Mutating a helical minibinder against an Enterococcus GDSL esterase

A tryptophan sat at the center of this binding site, on a target helix lined with glutamates, a glutamine and a serine. The target was a GDSL-type esterase/lipase family protein from Enterococcus, possibly one domain of it, and the binder was a 65-residue minibinder. Every structure and binding outcome here was computed rather than measured.

Target sequence: MKILVTGDSLIARKESLKEPMLNHYLKKKVPGIKIINTAISGNNTNDLIQRFEKDVMSYQGIDKIFILIGTNDLALNKQIPKTIYRENLQWIISELKEKYKSDQIYFITPPAVDEKKQKFRNNELIKDYINVLTETANSESCVVIDFYTEIINQPDFKKIINGTVKDGLHFGKEGYDLLSDIIIRYL

Starting binder: MRELFRRLRRRLQRALRSGSESARAEAFEAYRQARDQADSDADRRRAREMYRGFLIAANEQRRRR

This is the structural model for those sequences.
């Protein structure tokens, strides 16, 4: 099994490791998995489009593609409006479909946040952008992984979502443990 | 295909000038038609690259405001 994962800091983050936390947890749980991770911290969908050929379409033998992008698009201080987010996603899906079947294309929703810690994101805003993502992906028969619902329903959500940075968004080890389990369901 | 690409170019240029949601929606539909009716891989790629170029340019204009 060879997968590509991409997006922003939630996919890219290494913490104290020499590789992304997500890669570490997936390799630990799925012996022999091959992972290409091209996520870049701070990216939004405009950034991803600019690097899409190099960082997404250039690889061979990819069985499944997982994209978590939108957490920066929705942020009030640097927002990409919902209509533009939809347009960017439509282009991304069109590009992917030149090479992959719809059932190989997975979009992971942004997570819920701790609103007491997050200055530029709230859960109502996140759900609005998730609706755009879900409508857009479903119209093209791509798969949507509802990470938002999974993480907000954790009994210790506030602890998980705050991680070591304690900013209400960048979860730590427990969040990557959960995210890896979620991804494994679709492998 | 020449007519579909001419229409696409015209719609993209209008959307860049206007910035309105209706002009952007018309540009997307022109892109979709050129993409879906393309006779070759090269024409499909051309349509996607034209639309990608628009998405980048429109974002740069918006950021300058």
């Amino acid at each position: 099994m060879k997968i590509l994962v991409t997006g922003d800091s939630l996919i890219a983050r290494k913490e104290s490791l020499k590789e992304p936390m997500l890669n570490h947890y997936l390799k630990k749980k799925v012996p022999g998995i091959k992972i290409i991770n091209t996520a870049i911290s701070g990216n939004n969908t405009n950034d991803l489009i600019q690097r899409f050929e190099k960082d997404v379409m250039s690889y061979q033998g990819i069985d499944k593609i997982f994209i978590l992008i939108g957490t920066n698009d929705l942020a009030l201080n640097k927002q990409i409006p919902k209509t533009i987010y939809r347009e960017n996603l439509q282009w991304i899906i069109s590009e992917l479909k030149e090479k992959y079947k719809s059932d190989q294309i997975y979009f992971i929703t942004p997570p819920a946040v701790d609103e007491k810690k997050q200055k530029f994101r709230n859960n109502e805003l996140i759900k609005d952008y998730i609706n755009v993502l879900t409508e857009t992906a479903n119209s093209e028969s791509c798969v949507v992984i509802d990470f938002y619902t999974e993480i907000i329903n954790q009994p210790d959500f506030k602890k998980i979502i705050n991680g070591t940075v304690k900013d209400g968004l960048h979860f730590g080890k427990e969040g990557y443990d959960l995210l890896s389990d979620i991804i494994i369901r679709y492998l | 295909m020449r007519e579909l690409f001419r229409r696409l170019r015209r719609r993209l240029q209008r959307a860049l000038r206007s910035g309105s949601e209706s002009a952007r929606a018309e540009a997307f539909e022109a892109y979709r038609q050129a993409r879906d009716q393309a006779d070759s891989d090269a024409d499909r790629r051309r349509a996607r690259e034209m639309y990608r170029g628009f998405l980048i340019a429109a974002n740069e204009q918006r950021r300058r405001r």

Binder helices 2 and 3 lay around that tryptophan, Trp91. Each trial mutated the incumbent, meaning the best design so far, and was compared with it.

1. The binder with E21D/R62A was predicted to underperform the starting design by a wide margin. Binder Asp21 still rested against target Thr83, but Ala62 lost the arginine's hydrogen bond to the target Gln79 backbone and its packing against Pro81. Losing that hold on the loop may have been the cost, although neither mutation was tested alone.

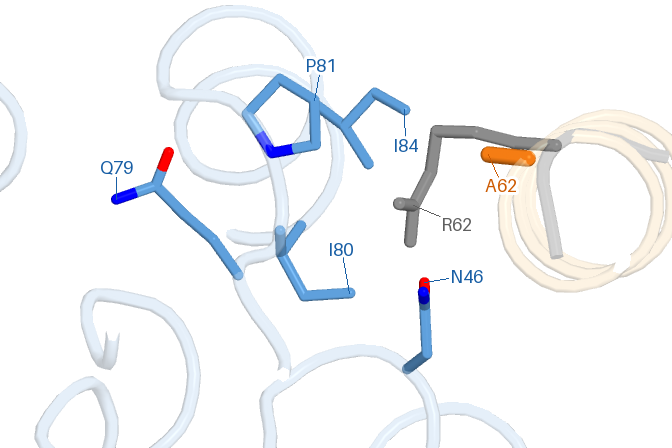
R62A near target Gln79, Pro81 and Ile84, with the old side chain gray, the new one orange and target residues blue. Dashes in these pictures mark polar contacts in a single prediction; some don't hold up in repeat predictions, and the text doesn't count them.

2. In the model, E21N/R24Y seemed to bind far less strongly than the incumbent. Binder Arg24 had lain against target Ile84 and formed a salt bridge with Glu87, which neutral tyrosine cannot do. The variant could not be placed reliably, so that explanation rested on the old contacts.

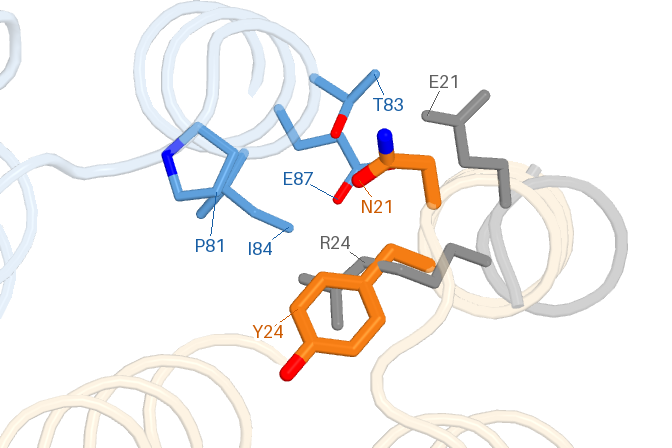
E21N/R24Y near target Thr83, Ile84 and Glu87.

3. With E21L/R44Q, predicted affinity fell sharply. Binder Glu21 had touched target Thr83, and binder Arg44 had paired with target Glu98. Removing that charge pair was a plausible cause, but no dependable pose emerged to separate the two effects.

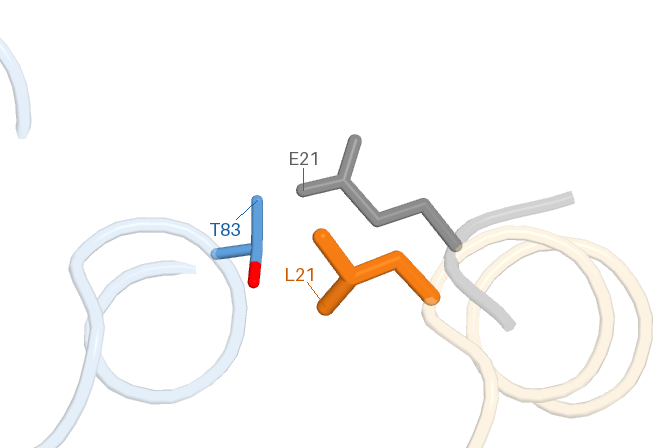
E21L beside target Thr83.

4. When R10Q/N59Y was modeled, the complex was stabilized, and this variant became the incumbent. Binder Asn59 had hydrogen-bonded to target Asn46. Tyr59 instead lay against target Asn46 and Ile80 and hydrogen-bonded to Asn44, while binder Arg35 lost its bond to target Ser94. A ring tipped with a hydroxyl plausibly suited this partly polar, partly greasy patch. Binder position 10 made no lasting contact before or after, though a contribution from it could not be excluded.

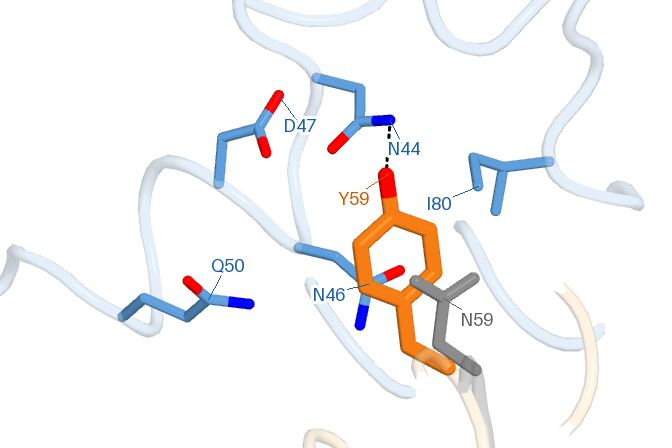
N59Y among target Asn44, Asn46 and Ile80.

5. The bottom line on R24F/R48M was much poorer predicted binding. Binder Arg48 had formed salt bridges with target Glu95 and Glu98 and a backbone hydrogen bond with Trp91, while binder Arg24 had paired with target Glu87. The variant's placement was uncertain, but hydrophobic replacements presumably left this acidic stretch short of partners.

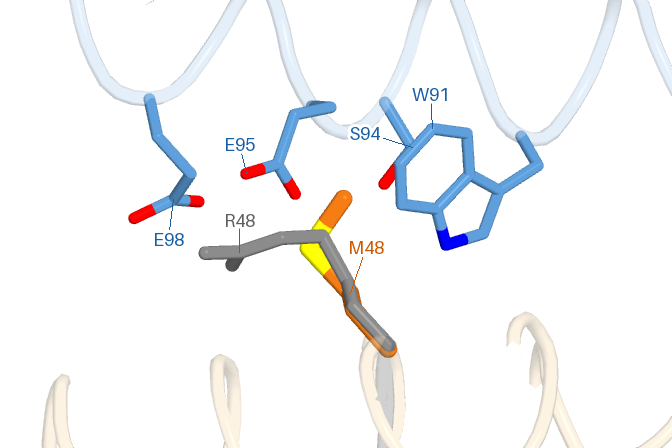
R48M near target Trp91, Glu95 and Glu98, with the variant laid onto the earlier design's pose.

6. The predicted change in binding for Y31L/Y59L was a large decrease. Binder Leu31 lost the tyrosine's hydrogen bond to target Ser94. The binder also sat differently, with its Leu59 against target Ile49 and Trp91 instead of Asn44, Asn46 and Ile80. Leucine has neither tyrosine's reach nor its hydroxyl, so the pair may have removed anchors that set the orientation.

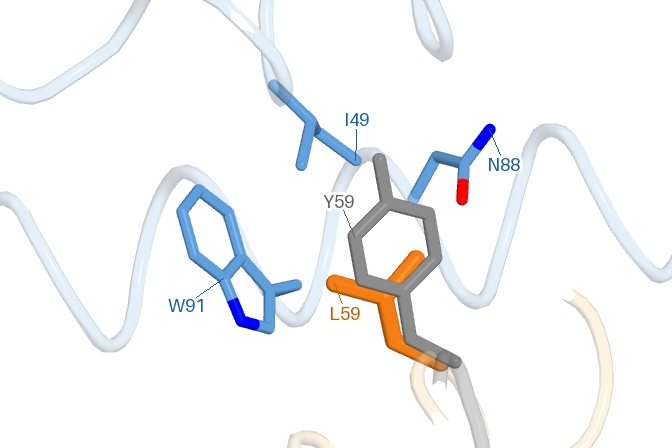
Y59L near target Ile49, Asn88 and Trp91, with the old binder laid onto the new pose.

7. The binder with R24N/R62F fell far short of the incumbent in predicted binding. Binder Asn24 only grazed target Glu87, without the salt bridge or the Ile84 contact. Binder Phe62 touched target Pro81 alone, where the incumbent's arginine also reached Ile84. Both positions may have needed arginine's length, and position 24 its charge as well.

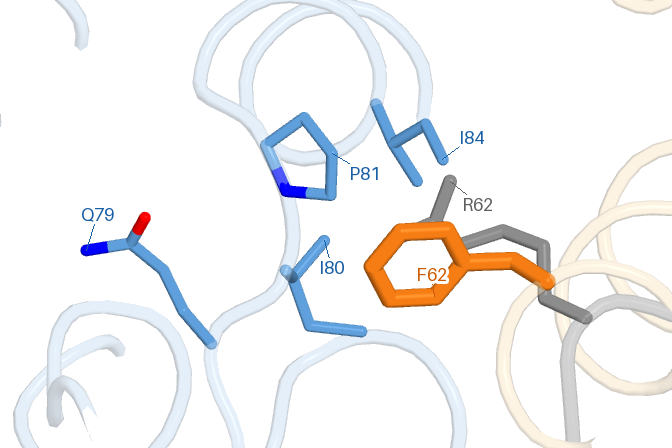
R62F near target Pro81 and Ile84.

8. The E21S/R48H variant appeared, as modeled, to bind much more weakly than the incumbent. Binder Ser21 left target Thr83, and the pose shifted so that binder His48 met target Ile80 instead of Glu95 and Glu98. Binder Tyr31 also lost its bond to target Ser94. Histidine, shorter and mostly neutral, was probably a poor substitute for arginine beside those carboxylates.

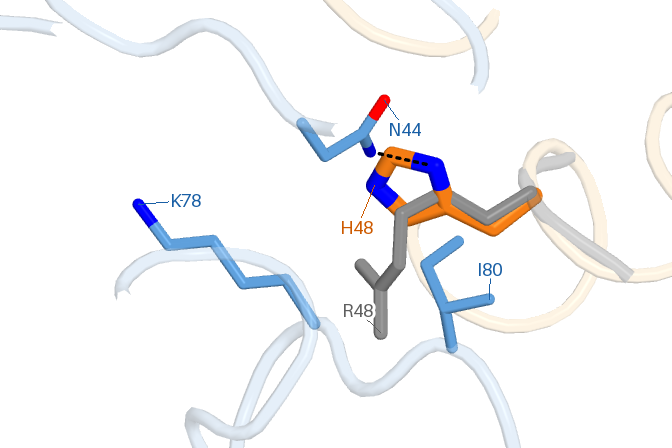
R48H near target Asn44, Lys78 and Ile80, with the old binder laid onto the new pose.

9. With F28W/D36A, computed affinity stayed about where it was, and the incumbent was kept. Binder Trp28 retained the contact with target Gln90 and added Trp91, while position 36 stayed off the interface. Among other changes, binder Arg35 gained a hydrogen bond to target Ser94 as binder Tyr31 lost its own, so gains and losses may have canceled.

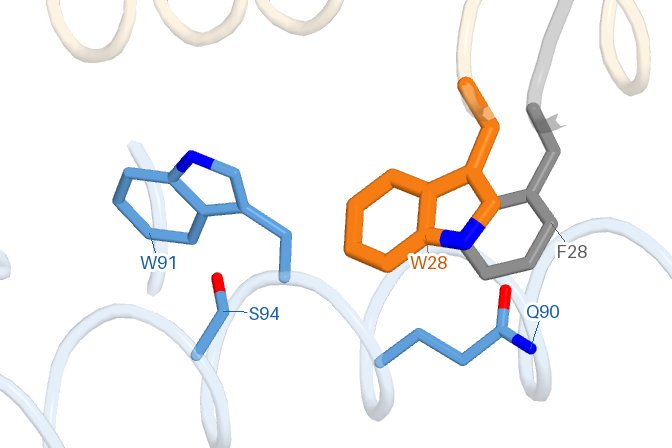
F28W beside target Gln90, Trp91 and Ser94.

10. When F28Y/R44H was modeled, the complex was destabilized. Binder Tyr28 met target Gln90 just as phenylalanine had. Binder His44 touched and hydrogen-bonded to target Glu98 but lost the salt bridge, and binder Arg48 came away from target Ser94. As in trial 3, the loss of charge at binder position 44 was a reasonable suspect.

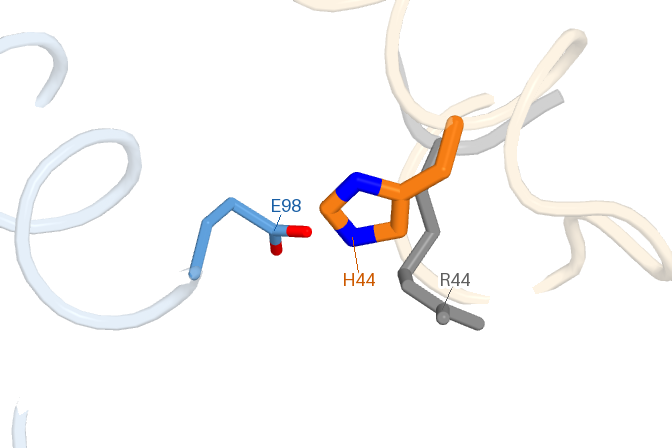
R44H beside target Glu98.

11. For R44Q/R48N, the prediction came down to far poorer binding. Both binder arginines had paired with target Glu98, and Arg48 with Glu95 too. Amides can hydrogen-bond but cannot balance a negative charge, which may be why the model found no convincing arrangement.

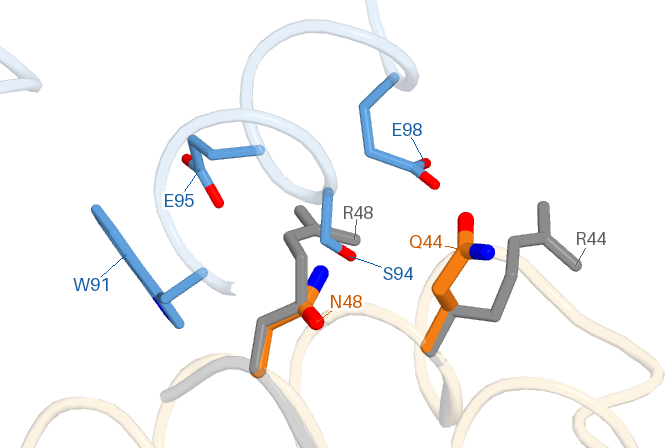
R44Q/R48N near target Trp91, Glu95 and Glu98, with the variant laid onto the earlier design's pose.

12. The computed change in binding for R7L/R35K was an increase, and both mutations were carried into a new incumbent. Binder Arg35 had only brushed target Ser94. Lys35 hydrogen-bonded to its side chain and backbone and formed salt bridges with target Glu95 and Glu98. Binder Phe28 and Tyr31 also settled against target Trp91, although binder Glu21 left target Thr83 and binder Arg48 lost its backbone hydrogen bond. Lysine's compact charged tip may have fitted where arginine's broad one did not. Binder position 7 stayed clear of the target, but its effect was not isolated.

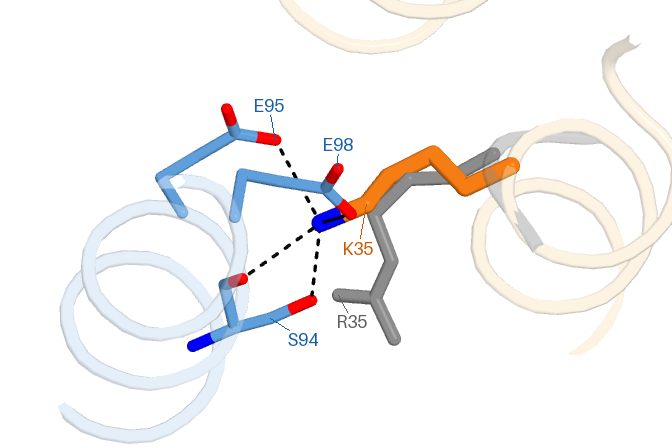
R35K near target Ser94, Glu95 and Glu98, with the old binder laid onto the new pose.

13. The binder with S22E/R45L roughly matched the incumbent in predicted binding and was not adopted. Binder Glu22 made no lasting contact, and Leu45 only skimmed target Glu53. Binder Glu49 also came close to that like-charged residue, with no evident net cost.

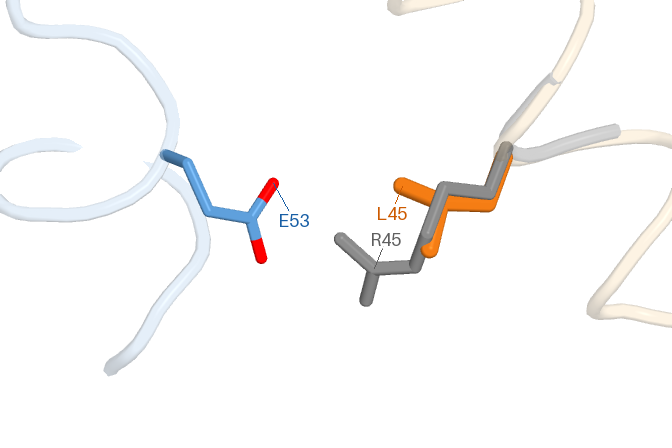
R45L beside target Glu53.

14. The modeled S18L/A23G variant seemed to bind far less strongly than the incumbent. Neither position engaged the target before or after, so direct contacts did not explain the result. Glycine may have loosened binder helix 2, whose Phe28 and Tyr31 both lost their packing against target Trp91.

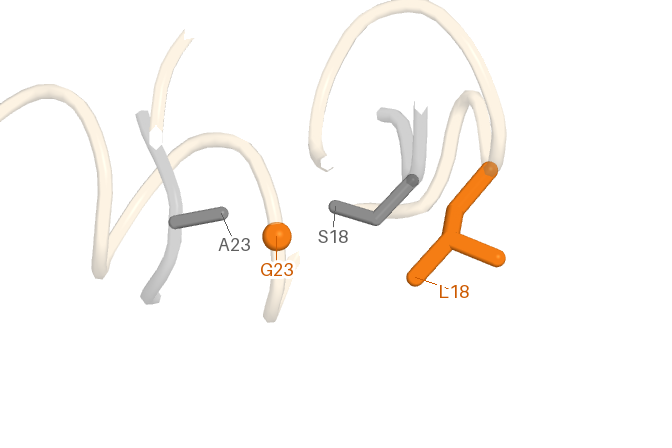
S18L/A23G on the binder, with no target residue close enough to draw.

15. With K35R/R62Y, predicted affinity dropped steeply. Binder Arg35 kept a hydrogen bond to target Ser94 but lost lysine's salt bridges, and binder Phe28 and Tyr31 again left target Trp91. Binder Tyr62 touched target Pro81 instead of Ile84. The reversal supported a role for lysine in trial 12, although R62Y could have shared the blame here.

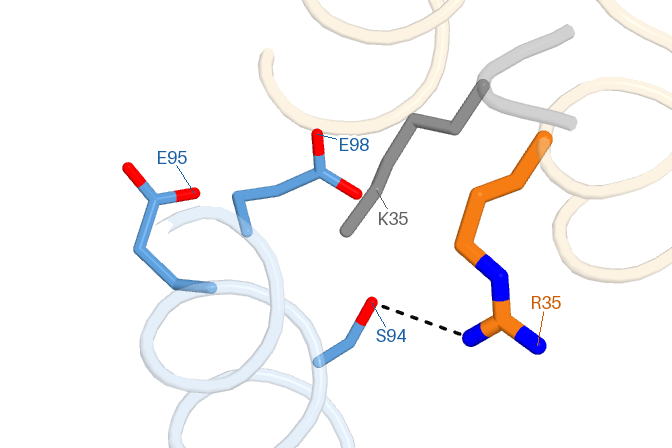
K35R near target Ser94, Glu95 and Glu98.

The best design overall came from trial 12. It carried R7L/R10Q/R35K/N59Y and was predicted to bind far better than the start, with a confidently modeled interface.

Final binder: MRELFRLLRQRLQRALRSGSESARAEAFEAYRQAKDQADSDADRRRAREMYRGFLIAAYEQRRRR

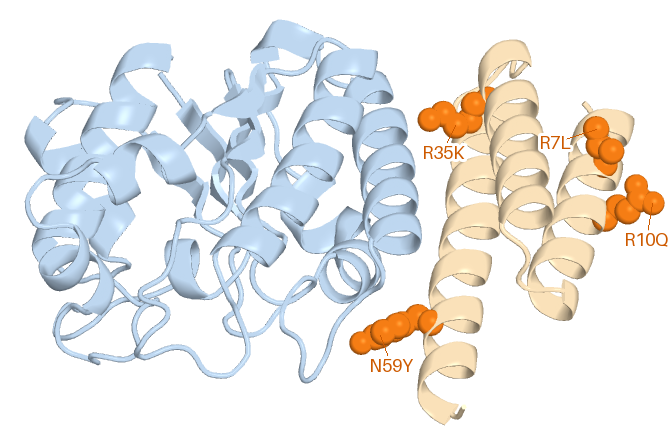
The final complex, with the target pale blue, the binder pale orange and the R7L/R10Q/R35K/N59Y side chains as orange spheres.

The predictions favored a binder that surrounded target Trp91 with large side chains: Phe28, Tyr31, Arg48, Tyr51, Arg52 and Leu55. Binder Arg52 also hydrogen-bonded to the target backbone at Ile49 and Gln50, and binder Ile56 lay against Gln50, though positions 51, 52, 55 and 56 were never varied.

Around that center, they favored positive charges facing the target's glutamates, with binder Arg24 at Glu87, Lys35 at Glu95 and Glu98, and Arg48 at Glu53 and Glu95. They also favored tyrosines at binder positions 31 and 59, which could both pack and hydrogen-bond, and a long arginine at 62 near target Ile84.

Because mutations came in pairs, each preference remained an inference. The changes to avoid, by these predictions, were neutralizing binder Arg24, Arg44 or Arg48, replacing Glu21 or Arg62, trading the two tyrosines for leucine, and putting glycine into helix 2.